Q: The target is a C-type lysozyme inhibitor domain-containing protein from Thioclava: MLTATYHCERGAEVHAAYLNDTDPQRAVVFLQGRLVVMSHIRSADGAKYAEDGEGEAGYVWWTRGAQAMLDWIAEDGEVQPLLRACRQE

The starting antibody Fv is: VH: QVQLVQSGAEVKKPGASVKVSCKASGYIFGGNVMHWVRQAPGQGLEYMGWIKRNDGETNYAQKFQGRVTMTRDTSISTVYMEVRRLRSDDTAVYYCATTLAGDSVWGQGTLVTVSS VL: DIVMTQSPSSLSASVGDRVTITCRASQNVGNRLHWYQHEPGKAPKLLIYAASSLQGGVTSRFSGSGSGTDFTLTISTLQPEDFATYYCLQGYSDPRTFGGGTKVDIK

Computed backbone of the complex, before any changes:
């Protein structure tokens, strides 16, 4: 298990734990007072994790090196960018 | 890996119906809504409507209301799009797609030719 | 329905040129505006989502800007593989609607 802290725009702070010994690999991300469990999904660039729950609204966490981004995927499949400039301490 | 695989090309006469299938394989995050889009020869992309895979709720663009029916069979991860009372101007490549933003996935397209 | 007016309808440009394509919505769509690249015989390919977010695996030569009603797709340095037709798509309201497309020919 690897842990990381990210500092983002508007003073946001994101704490993540990466579970690399599971299949699929997982990230547990602390967002707005709750732990959000996400599963690794295929990405063309970097590592992408999606909140479990096919067909429902949920978070997507994307990392590349020390950079990270957070999106919200609405129930209709539309993407709301939430954090664009997260950087690992 | 996520794929959408559509049924093969169809040739139909005016007045007939066509039913195109779209089978999903693999995990599709945010892909509960399946969209249908077509492109007639020499024309742009035209949005037709959507179906929710989990409950079968549909929404059709007004041009297609009354002629198009979308259904799904969750046991085989497949959605269907049927166009009734075909006209020659329904000749097009028909696409299914998951999310139209973010990690969008598209089927390979199905050519439907309507000729007398 | 929300009408998406795209301009120009076609253009010709040389490799290395900066290309700008615009899309205007008939009403405010917030940032729920997406850009697609389409080649005949292939499925459409998402380039930009939510007005300005670059889709993973898409070259950074593509960028998007705008919000509300006026949106722009920019190709910073046109390459031979960028020969295609480009579409904007609003995801704000049902039915979703595409712009009329912009065909980019490379001279």
């Amino acid at each position: 298990m690897l842990t990381a802290t990210y500092h983002c725009e508007r003073g946001a702070e994101v704490h993540a734990a990466y579970l690399n010994d599971t299949d699929p690999q997982r990230a547990v991300v602390f967002l707005q007072g709750r732990l959000v469990v996400m599963s690794h999904i295929r990405s063309a660039d970097g590592a992408k994790y999606a909140e479990d729950g096919e067909g429902e609204a949920g978070y997507v966490w994307w990392t590349r090196g020390a950079q990270a981004m957070l999106d919200w995927i609405a129930e209709d499949g539309e993407v709301q960018p939430l954090l664009r400039a997260c950087r690992q301490e | 890996q996520v794929q959408l695989v559509q049924s093969g090309a169809e040739v139909k006469k005016p007045g007939a119906s066509v039913k195109v299938s779209c089978k999903a394989s693999g995990y599709i995050f945010g892909g509960n809504v399946m969209h249908w889009v077509r492109q007639a020869p020499g024309q742009g992309l035209e949005y037709m409507g959507w179906i929710k895979r989990n409950d079968g709720e549909t929404n059709y663009a007004q041009k297609f209301q009354g002629r198009v029916t979308m259904t799904r069979d969750t046991s085989i991860s497949t959605v269907y799009m049927e166009v009734r009372r075909l006209r020659s101007d329904d000749t097009a490549v028909y696409y299914c797609a998951t999310t139209l933003a973010g990690d969008s996935v598209w089927g390979q397209g199905t050519l439907v030719t309507v000729s007398s | 329905d929300i009408v998406m007016t795209q301009s120009p309808s076609s253009l010709s440009a040389s490799v290395g040129d900066r290309v700008t394509i615009t899309c205007r919505a008939s009403q405010n769509v917030g940032n729920r505006l997406h850009w697609y690249q389409h080649e005949p015989g292939k499925a459409p390919k998402l380039l930009i989502y939510a007005a300005s977010s670059l889709q993973g695996g898409v070259t950074s030569r593509f960028s998007g800007s705008g919000s509300g009603t006026d949106f722009t797709l920019t190709i910073s340095t046109l390459q031979p593989e960028d020969f295609a037709t480009y579409y904007c798509l609003q995801g704000y309201s049902d039915p979703r609607t595409f712009g009329g497309g912009t065909k980019v020919d490379i001279k």

A: Every structure and binding outcome discussed here is computed, not measured.

Q: Numbering each chain sequentially, what comes of valine in place of VH Ile28 and glycine in place of VL Ser53?

A: VH Ile28 has no steady contact, while VL Ser53 hydrogen-bonds to target Arg84. The pair is predicted to be tolerated, without gain, so the start remains the running best. Glycine loses that bond, suggesting it is dispensable.

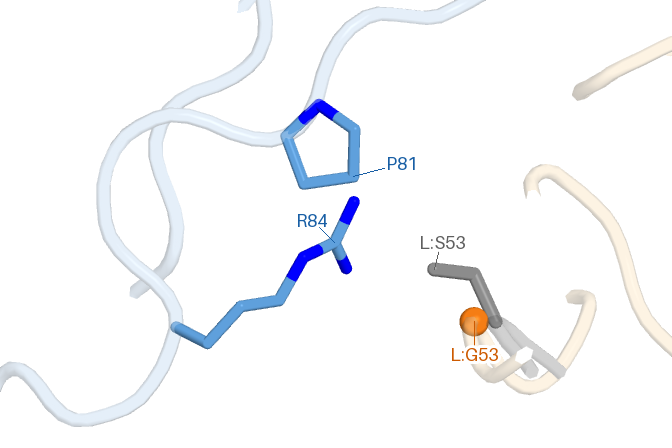
Glycine (orange) in place of VL Ser53 (gray), with target Pro81 and Arg84 (blue). In every panel, a dashed line is a polar contact in that particular model; the discussion ignores those that don't recur across predictions.

Q: And leucine in place of VH Asp103, with methionine in place of VL Tyr49?

A: The aspartate forms a salt bridge with target Lys48, and the tyrosine rests on target Val79. The combination is predicted to be severely damaging. No reliable pose emerges to explain why.

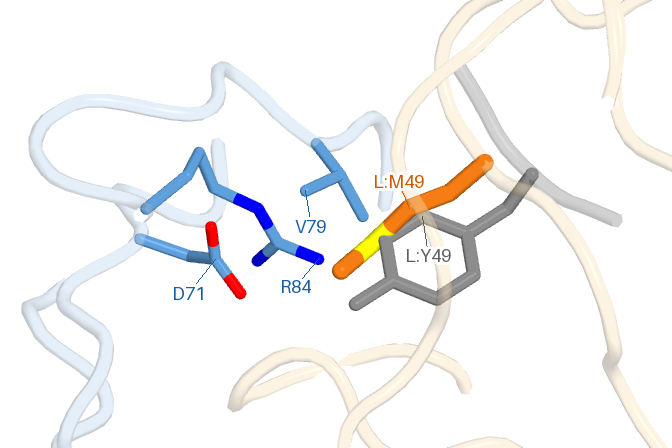
Methionine in place of VL Tyr49, with target Asp71, Val79 and Arg84.

Q: What about arginine in place of VH Gly30?

A: This CDR-H1 glycine only grazes target Gly55, Ile73 and Gly77. The mutation is predicted to be advantageous and enters the running best. The pose shifts, and arginine hydrogen-bonds to the backbone of target Glu51, Gly55 and Ala57. Its reach and positive charge probably suit this acidic loop.

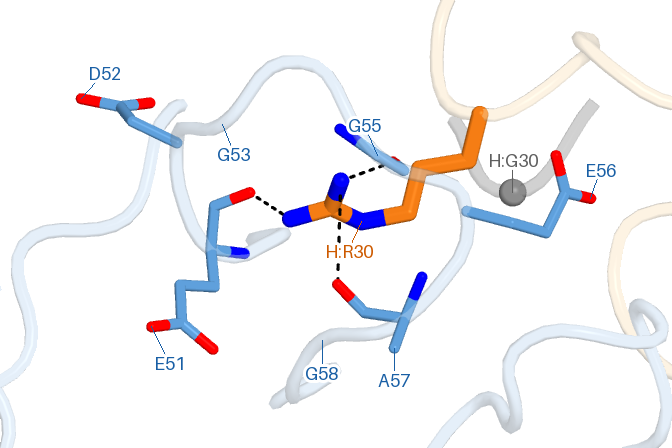
Arginine in place of VH Gly30, with target Glu51, Gly55 and Ala57.

Q: Next, in VH, histidine in place of Val33, isoleucine in place of Met34 and serine in place of Ala101?

A: The valine brushes target Glu56 and Glu75, the methionine has no steady contact, and the alanine lies against target Val79. Predicted to be advantageous together, all three carry forward. Histidine hydrogen-bonds to target Glu56, and serine to target Glu78 and the Val79 backbone. Donors plausibly suit these acidic surroundings, though no mutation can be credited alone.

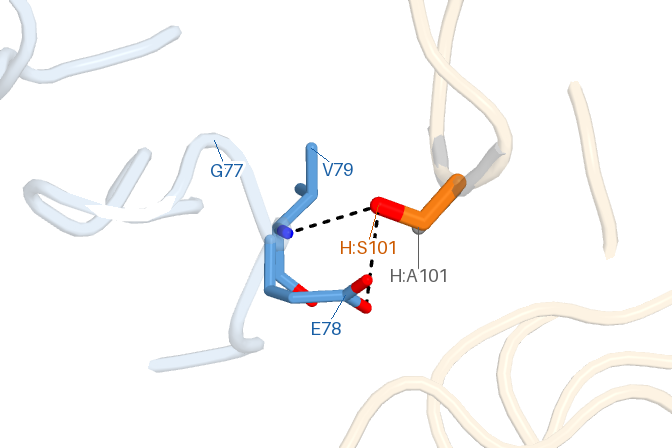
Serine in place of VH Ala101, with target Glu78 and Val79.

Q: How does lysine in place of VL Arg32 fare?

A: The arginine pairs with target Asp76 and leans on target Glu78. This swap is predicted to be damaging. Lysine keeps the charge but loses the salt bridge, so arginine's longer, forked side chain probably matters.

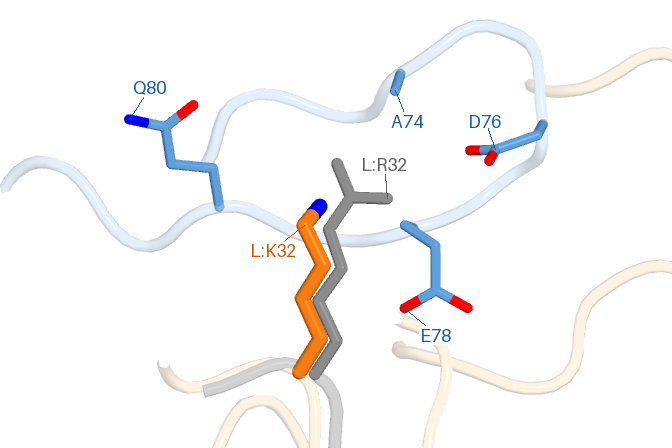
Lysine in place of VL Arg32, with target Asp76 and Glu78.

Q: And tyrosine in place of VH Asp103?

A: The aspartate still pairs with target Lys48. Tyrosine is predicted to be tolerated, leaving the running best unchanged. It meets target Lys48, Val60, Ile73 and Val79 and hydrogen-bonds to target Asp71, perhaps offsetting the lost salt bridge.

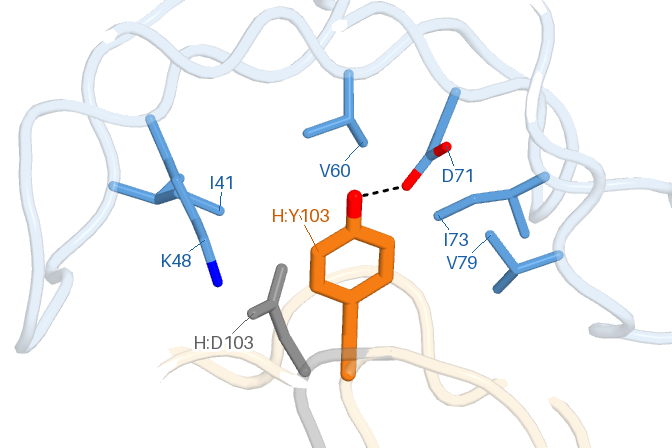
Tyrosine in place of VH Asp103, with target Lys48, Val60 and Asp71.

Q: What of threonine in place of VH Asn32, histidine in place of VH Lys52 and aspartate in place of VL Asn31?

A: VH Asn32 hydrogen-bonds to target Glu56, and VL Asn31 to target Gln80; the lysine lacks a steady partner. This round is predicted to be severely damaging. Threonine bonds to the target Glu75 backbone instead, histidine stays unengaged, and aspartate merely skims target Pro81. The lost bonds may be responsible.

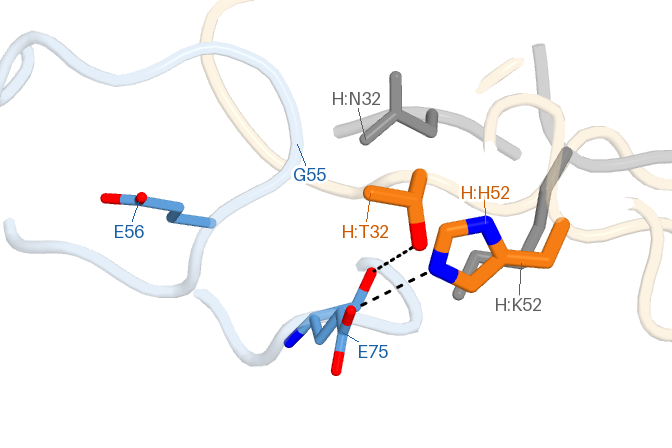
Threonine and histidine in place of VH Asn32 and Lys52, with target Glu56 and Glu75.

Q: Suppose arginine goes in place of both VH Gly31 and VH Thr99?

A: They lightly touch target Glu56 and Gly77, respectively. The pair is predicted to be advantageous and joins the running best. VH Arg99 lies against target Ile73 and Val79, while VH Arg31 only grazes target Glu56. Added packing and positive charge near an acidic surface may both help.

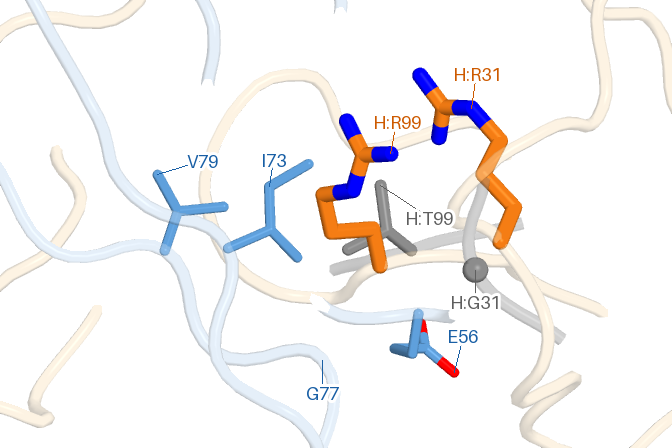
Arginines in place of VH Gly31 and Thr99, with target Glu56, Ile73 and Val79.

Q: Then histidine in place of VH Arg31, aspartate in place of VL Ala50 and glutamine in place of VL Ser53?

A: The alanine sits on target Pro81; the others make only glancing contacts. The set is predicted to be severely damaging. Without a trustworthy pose, the cause stays open.

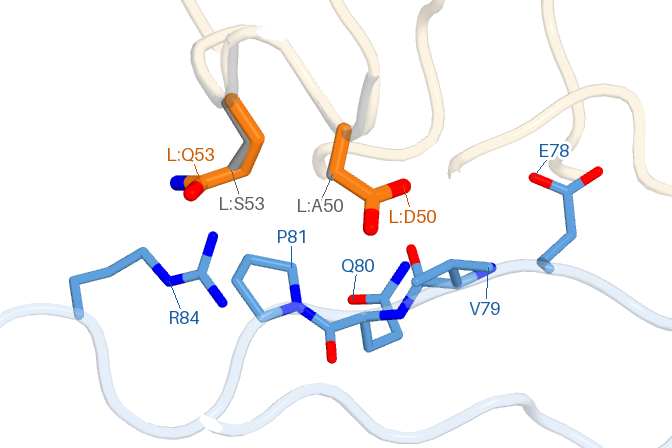
Aspartate and glutamine in place of VL Ala50 and Ser53, overlaid on the earlier pose, with target Pro81 and Arg84.

Q: What about restoring glycine in place of VH Arg30 and Arg31, and valine in place of VH His33?

A: VH Arg30 grips the target backbone between Glu51 and Ala57, and the histidine bonds to target Glu56, which VH Arg31 brushes. Reverting is predicted to be damaging. Those bonds vanish, which supports a role for holding this loop.

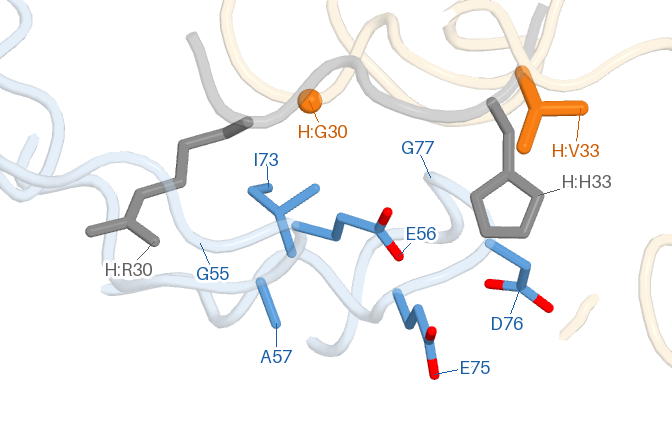
Glycine and valine in place of VH Arg30 and His33, with target Glu56 and Asp76.

Q: And tyrosine in place of VH Gly102, with valine in place of both VL Tyr49 and Ala50?

A: The glycine skims target Val79, VL Tyr49 hydrogen-bonds to target Asp71 and Arg84, and the alanine meets target Pro81. Together, the mutations are predicted to be severely damaging. The new tyrosine covers target Val60, Ile73 and Val79, but added packing apparently cannot offset losses that include both hydrogen bonds.

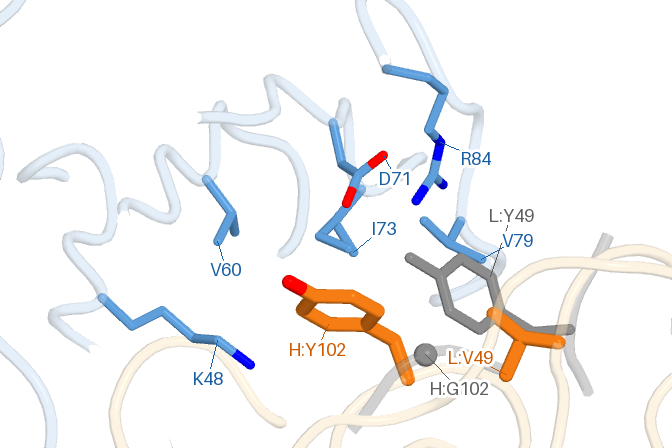
Tyrosine in place of VH Gly102 and valine in place of VL Tyr49, with target Asp71, Val79 and Arg84.

Q: How about lysine in place of VH Asn32 and histidine in place of VH Ser101?

A: The asparagine's backbone bonds to target Glu56, and the serine bonds to the target Val79 backbone. This pair is predicted to be severely damaging, with no dependable pose to interpret.

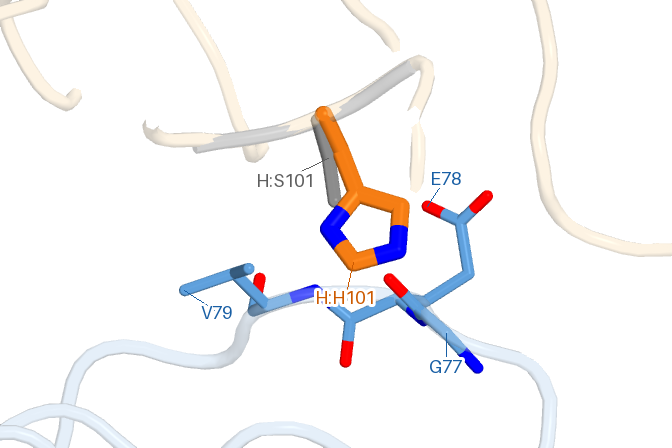
Histidine in place of VH Ser101, overlaid on the earlier pose, with target Glu78 and Val79.

Q: And valine in place of VH Ser101, with asparagine in place of VL Ser53?

A: The VH serine holds the target Val79 backbone; the VL serine now just brushes target Pro81 and Arg84. The round is predicted to be damaging. Asparagine bonds to target Arg84, but valine lacks a hydroxyl for the backbone bond, possibly the greater loss.

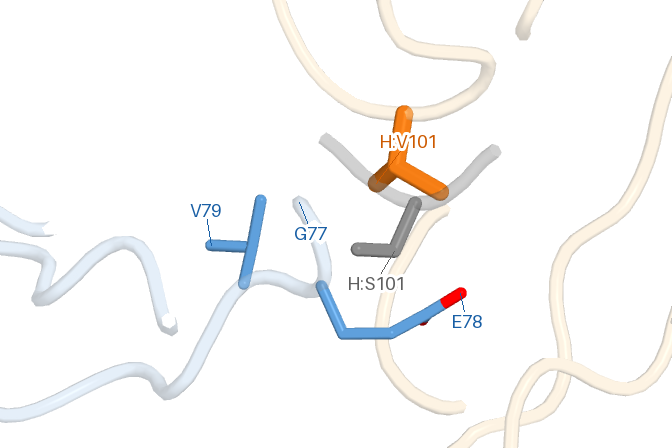
Valine in place of VH Ser101, with target Glu78 and Val79.

Q: What follows from valine in place of VH Tyr27 and leucine in place of VH Ser101?

A: The tyrosine contacts target Ile41 and Ala50, and the serine contacts target Glu78 and Val79. These mutations are predicted to be severely damaging. Valine disengages and leucine lands on target Ile41 and Val60, suggesting a disrupted fit.

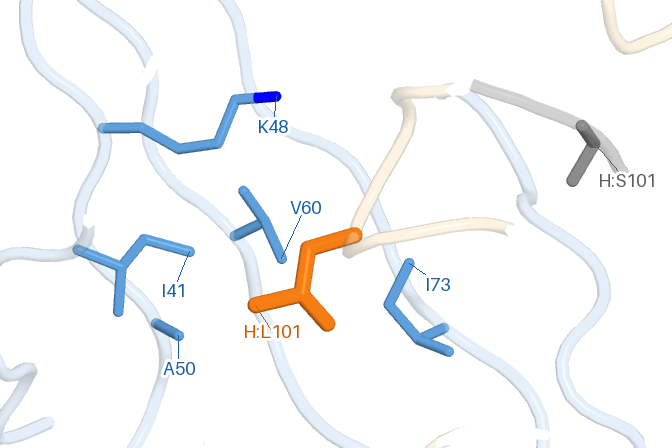
Leucine in place of VH Ser101, the old binder overlaid on the new pose, with target Ile41 and Val60.

Q: And tyrosine in place of VH Ser101, with asparagine in place of VL Tyr49?

A: Both old residues touch target Val79, and VL Tyr49 bonds to target Asp71 and Arg84. The pair is predicted to be tolerated but is not kept. In a shifted pose, the new tyrosine rests on target Ile41, Ala50 and Val60, and asparagine bonds to the target Val79 backbone, perhaps filling serine's role.

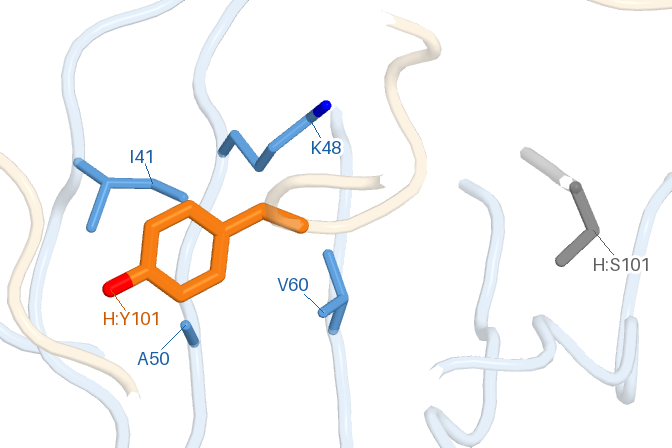
Tyrosine in place of VH Ser101, the old binder overlaid on the new pose, with target Ile41, Ala50 and Val60.

Q: Which design is best overall?

A: The one carrying VH Arg30, Arg31, His33, Ile34, Arg99 and Ser101, predicted to be far better than the start, with a confidently modelled interface: VH: QVQLVQSGAEVKKPGASVKVSCKASGYIFRRNHIHWVRQAPGQGLEYMGWIKRNDGETNYAQKFQGRVTMTRDTSISTVYMEVRRLRSDDTAVYYCATRLSGDSVWGQGTLVTVSS VL: DIVMTQSPSSLSASVGDRVTITCRASQNVGNRLHWYQHEPGKAPKLLIYAASSLQGGVTSRFSGSGSGTDFTLTISTLQPEDFATYYCLQGYSDPRTFGGGTKVDIK

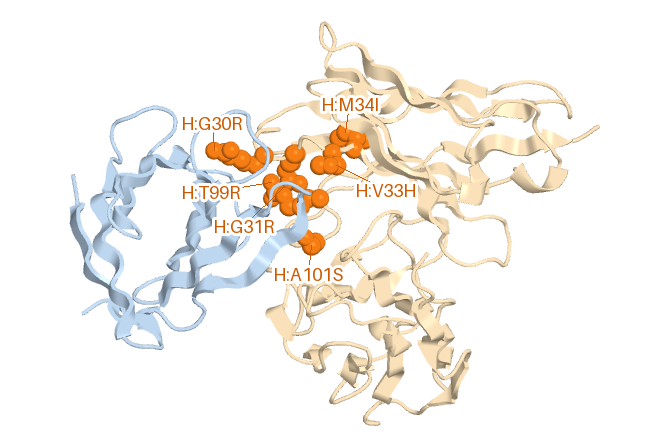
The final complex, target pale blue and binder pale orange, with mutated side chains as orange spheres.

Q: What does this target want from a binder?

A: The predictions favor hydrogen-bond donors and positive charge: VH Arg30 and His33 at the target's Glu56 loop, and VL Arg32 at target Asp76. Around target Val79, they favor packing from VH Arg99 and hydroxyls from VH Ser101 and VL Tyr49, although these positions only change alongside others and a tyrosine–asparagine pair can replace the latter two. VH position 103 accepts aspartate or tyrosine. The predictions disfavor lysine at VL position 32, and combinations that replace VH Asn32 or VL Ala50, or put valine, leucine or histidine at VH position 101.